The target is a bacterial DUF504 domain-containing protein.

Target sequence: MEAGSIIILNLQDPREKIIGKLLAISPSGITIKGVDVNSFNDWMKQFTHKQTAAIIFPTTVFFPLHRVVSCYLDENMGDVPSFSSQFKVKTKREITKVL

Starting nanobody, numbered sequentially rather than by an antibody scheme: QVQLVETGGGLVQAGGSLRLSCAASGSTFSTYAMGWFRQAPGKEREFVATISRSGGSAYYADSVKGRFTISRDNGKNMVYLQMHSLKPEDTAIYYCAARRGLLSAAPSYYQYWGQGTQVTVSS

Predicted complex (target, then binder):
Amino acid sequence: MEAGSIIILNLQDPREKIIGKLLAISPSGITIKGVDVNSFNDWMKQFTHKQTAAIIFPTTVFFPLHRVVSCYLDENMGDVPSFSSQFKVKTKREITKVL
Amino acid sequence: QVQLVETGGGLVQAGGSLRLSCAASGSTFSTYAMGWFRQAPGKEREFVATISRSGGSAYYADSVKGRFTISRDNGKNMVYLQMHSLKPEDTAIYYCAARRGLLSAAPSYYQYWGQGTQVTVSS
Repeated sequence: MEAGSIIILNLQDPREKIIGKLLAISPSGITIKGVDVNSFNDWMKQFTHKQTAAIIFPTTVFFPLHRVVSCYLDENMGDVPSFSSQFKVKTKREITKVL
Repeated sequence: QVQLVETGGGLVQAGGSLRLSCAASGSTFSTYAMGWFRQAPGKEREFVATISRSGGSAYYADSVKGRFTISRDNGKNMVYLQMHSLKPEDTAIYYCAARRGLLSAAPSYYQYWGQGTQVTVSS
């Protein structure tokens, strides 16, 4: 897992789940540019011709390691498409180019 | 579990400036992303500005970009909206709002709302 990878970050205290681009990982924590997973569909819709104004904004955030429950690569899981694959199908754009 | 109170509204002439403040009470203010929204009579509540939990990122509606600045002071549990070059079209009730999560312009993503403060811009 290296910088530039698309990852899913599960957090605690408070609970959050982020889909985004890994910018840095260290013993102190993780820096990610992304969106909340529960906002992902609305974020994809921003890239369609039917949306005129942005409502979901990718954000660069550092999370200290004590908040991290898990961090894993965004990959296809059998027949279940990754967020990156869904993004490409819906928007015709590479998720790495908008993060 | 946050309560929000807006202050600083009032009557101002077009071209003037006004600074809105939002005081947050309750725990964990620094874990919320914050936003300002406004609602004119007969219109739906519209997005004005939002700021990340750290204050490091901010986004603005196109109609206020370059004129308004959102900021926050996590040490004082305060969010501010500095408004310059005010226009009659800026007349509205301004609401401070908070959400858990990252940034959004959509009101439905915000869990906590203040009561609002009236801003009136006369020509």

The structures here are computed rather than measured, and so is every effect on binding, which reflects how a structure prediction model judged the interface.

What happens when the starting nanobody takes the change S57->L in CDR2?

It is predicted to diminish binding sharply. The binder's S57 only grazes target T59, and with leucine there the model cannot place the nanobody with confidence. A bulky nonpolar group may fit this edge poorly, though so light a contact explains little. The starting design remains the running best.

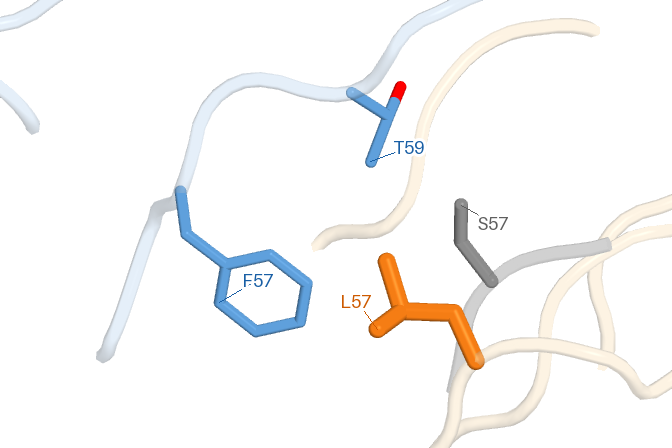
S57->L beside target F57 and T59, with the old side chain in gray, the new one in orange and target residues in blue. In every panel, a dashed line is a polar contact in that particular model; some don't hold up in repeat predictions, and the text doesn't count them.

How does G101->N, in CDR3, compare with the running best?

It underperforms in silico and is dropped. The binder's G101 lightly brushes target E16 and D36, while the asparagine variant has no reliable modelled position. Glycine takes little room and allows unusual backbone angles, and either property could matter in this loop.

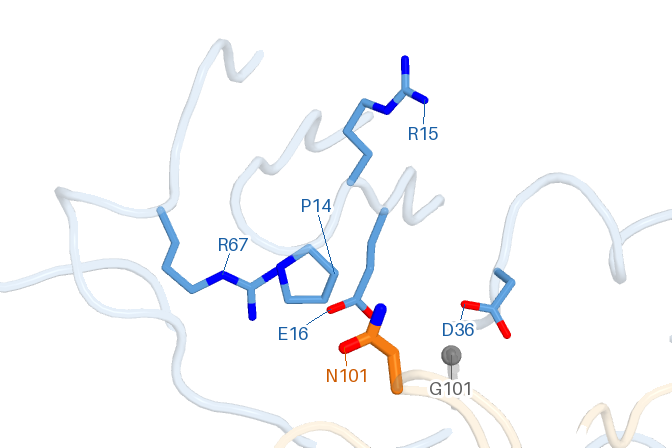
G101->N, laid onto the earlier design's pose, near target P14, R15, E16, D36 and R67.

What comes of pairing R53->P in CDR2 with L102->P in CDR3?

The predicted effect is strongly negative, so neither is kept. In the running best, R53 forms a salt bridge with target E16, and L102 rests against target I18, V35, D36 and T59, hydrogen bonding to D36 through its backbone. The variant yields no trustworthy complex. Proline lacks both a charge and a backbone NH, and it constrains a loop, so either change could be responsible.

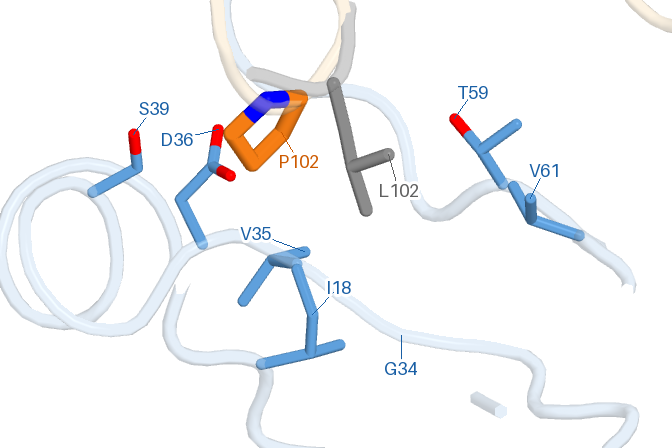
L102->P, laid onto the earlier design's pose, among target I18, V35, D36 and T59.

How does the design respond to S104->T in CDR3?

This step is predicted to boost binding and becomes the running best. Threonine keeps the hydrogen bond that serine makes to the backbone of target I55, and the binder's neighbouring L103 gains contact with target T59. The added methyl group may help settle the loop against the target.

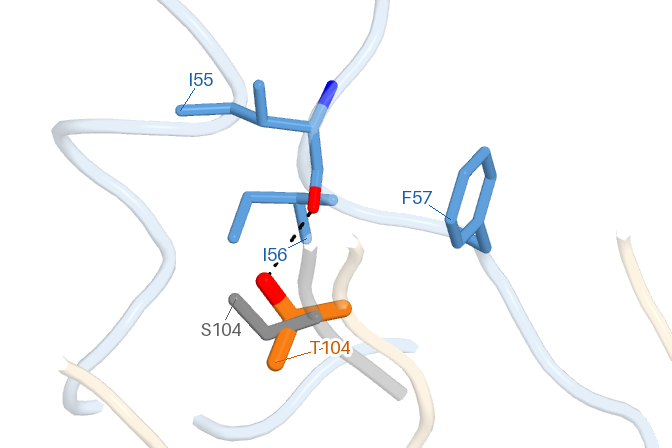
S104->T beside target I55, I56 and F57.

With T104 in place, what does L102->F do in CDR3?

Its predicted effect is negative, and leucine stays. Phenylalanine retains the backbone hydrogen bond to target D36 and reaches target G34, V61 and F63, but no longer packs against D36. Touching more residues need not mean a better fit, and the rigid ring may sit less comfortably here.

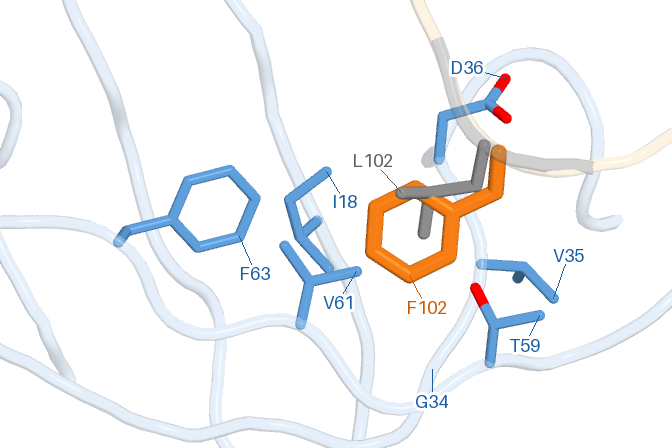
L102->F among target I18, G34, V35, D36, T59, V61 and F63.

What if CDR3 takes R99->G and L103->A together?

The pair underperforms heavily in silico and is discarded. The binder's R99 forms a salt bridge with target D36, while L103 lies against target F57 and T59 and pairs its backbone with that of F57. No dependable arrangement emerges for the variant. Lost charge, lost nonpolar surface or a looser loop could each contribute, and this step cannot separate them.

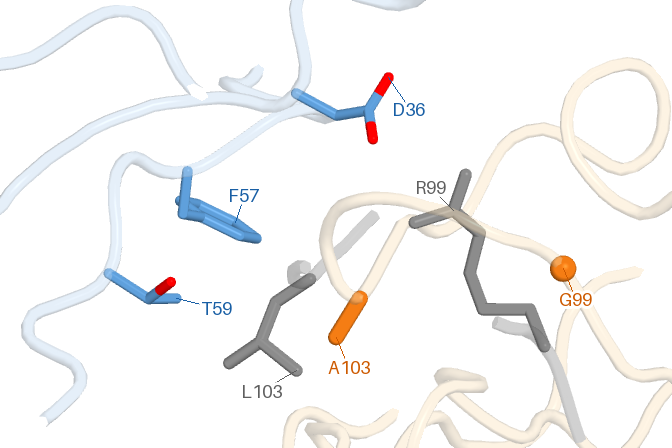
R99->G and L103->A with target D36, F57 and T59.

How does Y109->G, further along CDR3, fare?

It is predicted to diminish binding greatly, so tyrosine stays. The binder's Y109 leans on target S39 and I56 and hydrogen bonds to target D42. Glycine has no side chain for either job, which may be why the model finds no convincing complex.

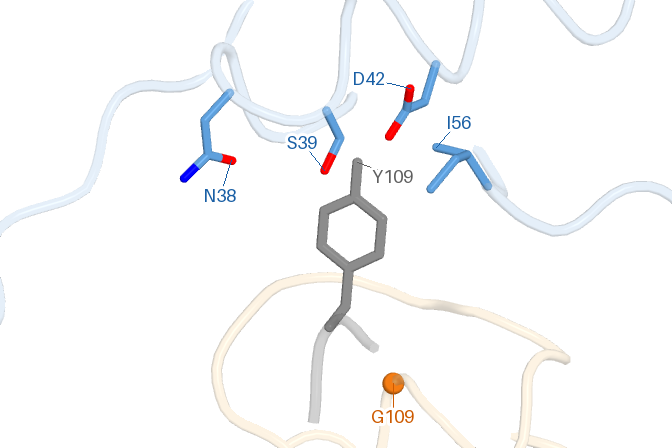
Y109->G near target N38, S39, D42 and I56.

What is the effect of A106->L in CDR3?

The variant outperforms the running best in silico and replaces it. Alanine hardly reaches target I55, whereas leucine packs against both I55 and target D42. The longer side chain plausibly covers surface that alanine leaves exposed, outweighing the loss of contact between the binder's Y109 and target I56.

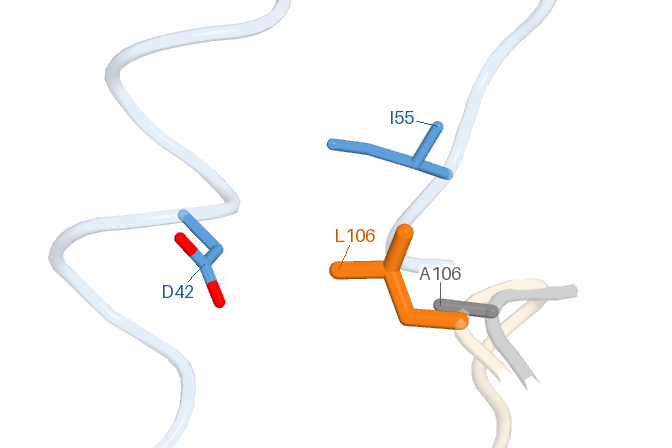
A106->L beside target D42 and I55.

On the design carrying T104 and L106, what do T50->L and Y59->K do in CDR2?

Their predicted effect is strongly negative, and both are set aside. Both positions still touch target F57, and the binder's T31 gains contact with target P14, but the hydrogen bond from Y59 to the backbone of target P58 disappears. Lysine may be a poor substitute for a ring beside F57, or leucine may crowd it.

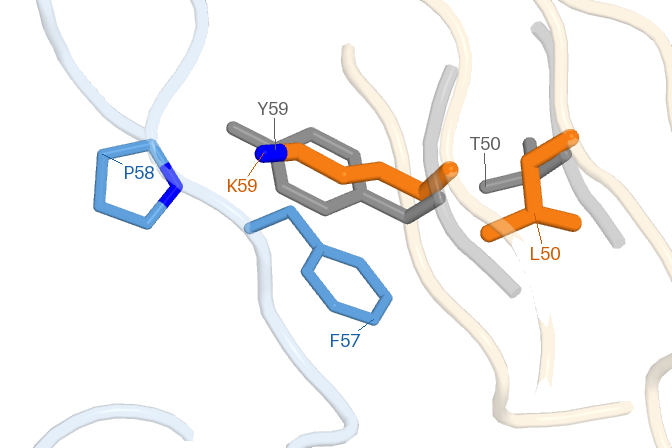
T50->L and Y59->K with target F57 and P58.

How do R53->S in CDR2 and T104->A in CDR3 perform together?

They underperform by a wide margin in silico and are not kept. S53 loses the salt bridge to target E16 and merely skims target V61, while A104 loses the hydrogen bond to the backbone of target I55. Other contacts shift too, with the binder's Y59 and Y109 losing hydrogen bonds to the target backbone. Either change could drive the decline.

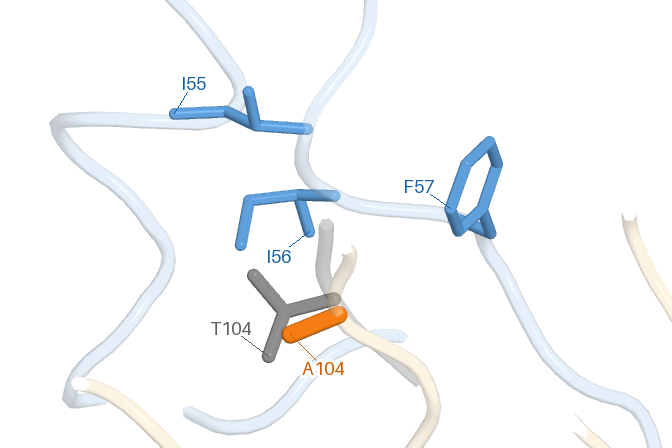
T104->A beside target I55, I56 and F57.

What does L102->V do in CDR3?

It is predicted to diminish binding severely and is rejected. Valine keeps the backbone hydrogen bond to target D36 and touches target V35 and P58, but gives up packing against I18, D36 and T59. The binder's Y59 also loses its hydrogen bond to target P58, and L106 its contact with target D42, suggesting that the nanobody sits differently.

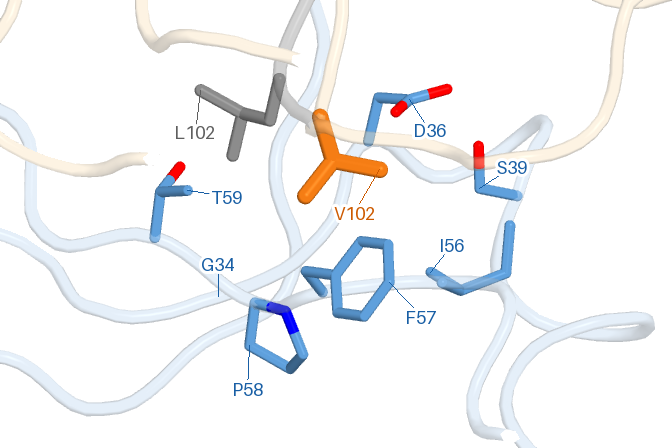
L102->V near target G34, D36, F57, P58 and T59.

And L102->I at the same position?

The predicted effect is strongly negative, leaving the running best unchanged. Isoleucine matches leucine in size and nonpolar character, yet the model cannot settle on a placement for the variant. Side-chain shape may therefore matter where leucine meets target I18, V35, D36 and T59.

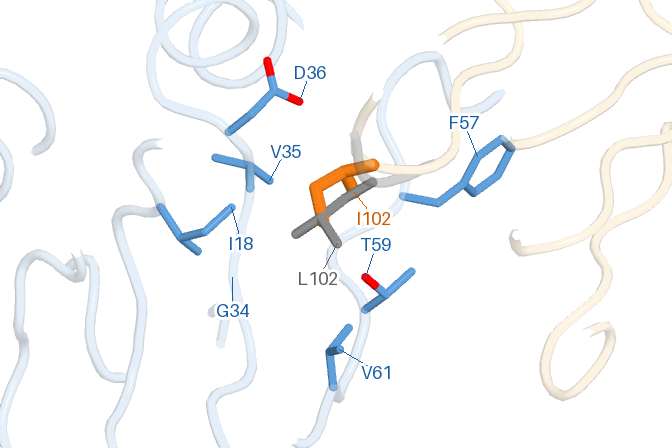
L102->I among target I18, V35, D36, T59 and V61.

What follows from Y109->V in CDR3?

This step underperforms markedly in silico and is dropped. In the running best, Y109 lies against target N38, S39 and D42, hydrogen bonding to D42 and the backbone of N38. The valine variant has no reliable predicted arrangement, perhaps because its short, nonpolar side chain cannot supply those bonds.

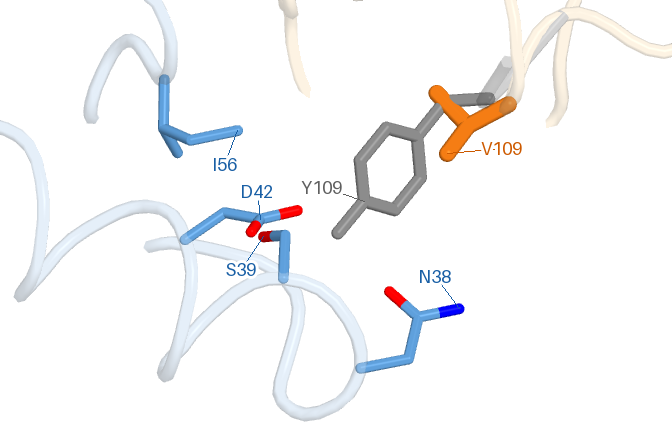
Y109->V, laid onto the earlier design's pose, near target N38, S39, D42 and I56.

How does R53->Q in CDR2 fare on its own?

It is predicted to diminish binding steeply, so arginine stays. Glutamine makes no lasting contact with the target. Although R53 sits near the like charge of target R67, its salt bridge with target E16 appears to be worth more than any repulsion costs.

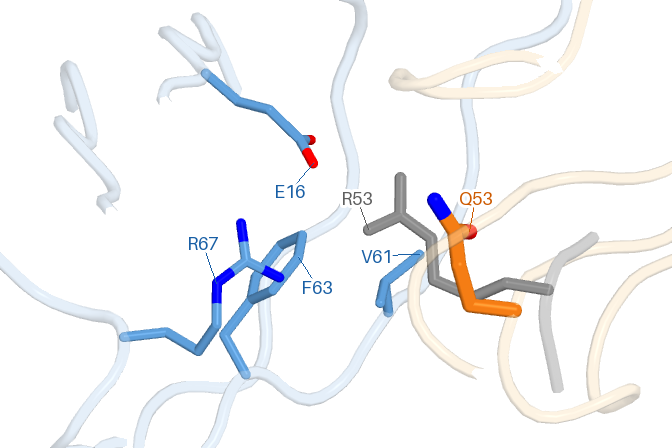
R53->Q with target E16, V61, F63 and R67.

What happens when CDR2 takes both S52->R and S57->T?

The predicted effect is large and negative, and neither is carried forward. Each serine only brushes target T59. R52 packs against that residue and hydrogen bonds to the backbone of target T60, while T57 has no consistent partner. These contacts look like a net gain and do not explain the result.

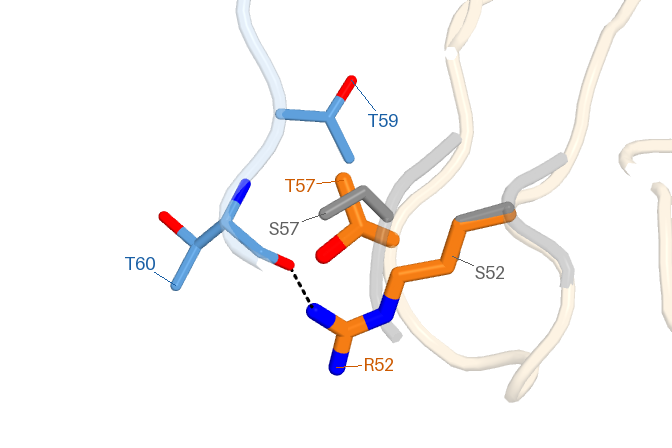
S52->R and S57->T beside target T59 and T60.

How does Y109->K in CDR3 compare with the running best?

It underperforms in silico and is not kept, though it falls less far than glycine or valine. Lysine forms a salt bridge with target D42 but lacks tyrosine's packing and its hydrogen bond to target N38. Reaching D42 seems to replace only part of what tyrosine provides.

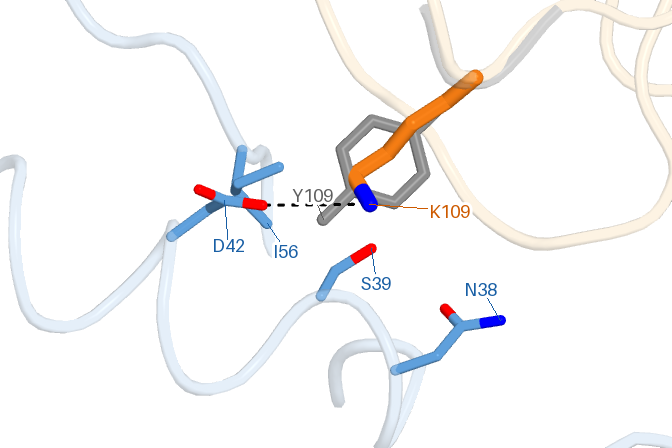
Y109->K near target N38, S39, D42 and I56.

What do R100->I and T104->I do together in CDR3?

The pair is predicted to boost binding and gives the new running best. I100 keeps arginine's contact with target P14 and adds one with target E16. I104 trades the hydrogen bond to target I55 for packing against target I56. Elsewhere the binder's T31 gains contact with P14, while Y59 loses its bond to target P58 and L106 its contact with target D42. Added nonpolar packing may outweigh those losses, but neither change can be credited alone.

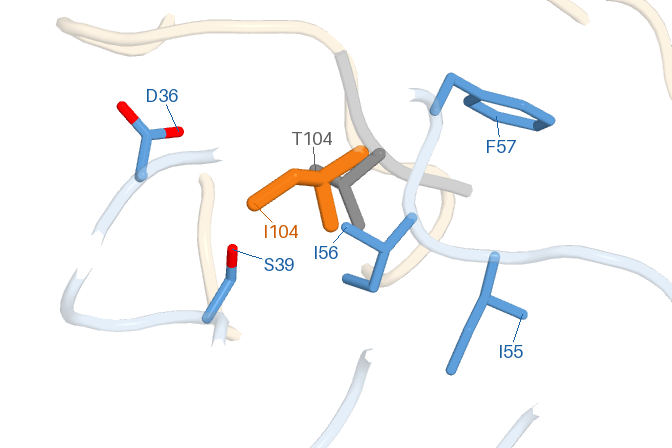
T104->I with target D36, S39, I55, I56 and F57.

With I100, I104 and L106 in place, what does Y109->N do in CDR3?

Its predicted effect is strongly negative, and tyrosine is retained. Asparagine holds no steady contact where tyrosine engages target N38, S39 and D42. It can form hydrogen bonds, but is probably too short to reach these partners.

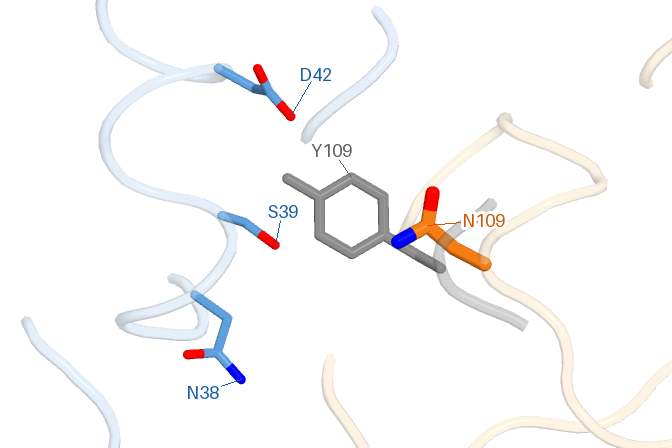
Y109->N near target N38, S39 and D42.

How does the design respond to L102->T in CDR3?

The predicted effect is roughly neutral, and the running best stands. Threonine keeps the contact with target V35 and the backbone bond to D36, and adds hydrogen bonds to the backbones of target F57 and T59. These may offset its reduced packing and the contacts that the binder's F47, T50 and A105 lose with F57. Valine, similar in shape, has no hydroxyl with which to compensate.

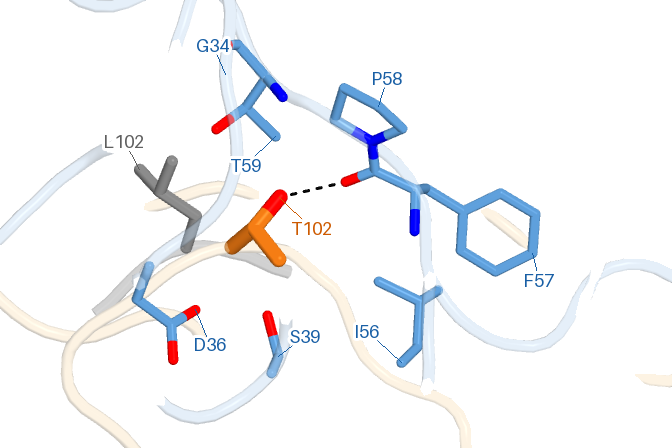
L102->T near target G34, D36, F57, P58 and T59.

The best design overall carries R100->I, S104->I and A106->L. It far outperforms the start in silico, and its interface is predicted with confidence.

Its sequence: QVQLVETGGGLVQAGGSLRLSCAASGSTFSTYAMGWFRQAPGKEREFVATISRSGGSAYYADSVKGRFTISRDNGKNMVYLQMHSLKPEDTAIYYCAARIGLLIALPSYYQYWGQGTQVTVSS

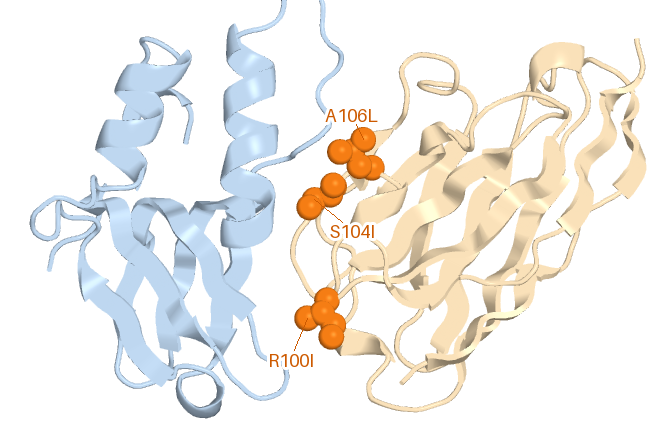
The whole final complex, with the target in pale blue, the binder in pale orange and side chains that differ from the start as orange spheres.

Against this target, the predictions favor a binder whose CDR3 lies along target I55 to F57, with L103 and A105 making backbone hydrogen bonds and F47, T50 and Y59 gathered around target F57. They favor more nonpolar bulk in that loop: leucine at 106 against target I55, and isoleucines at 100 and 104, tested only together, against target P14 and I56 respectively.

Among the polar contacts, they favor arginine at binder position 53 for target E16, and tyrosine at 109 to reach target N38 and D42. The best design also keeps R99 paired with target D36. Position 102 suits leucine for packing or, about equally, threonine for hydrogen bonds.

The predictions argue against phenylalanine, valine or isoleucine at 102, glutamine at 53, and short side chains or lysine at 109. They also favor leaving the binder's small S57 and G101 alone, since every variant that enlarges either one underperforms in silico.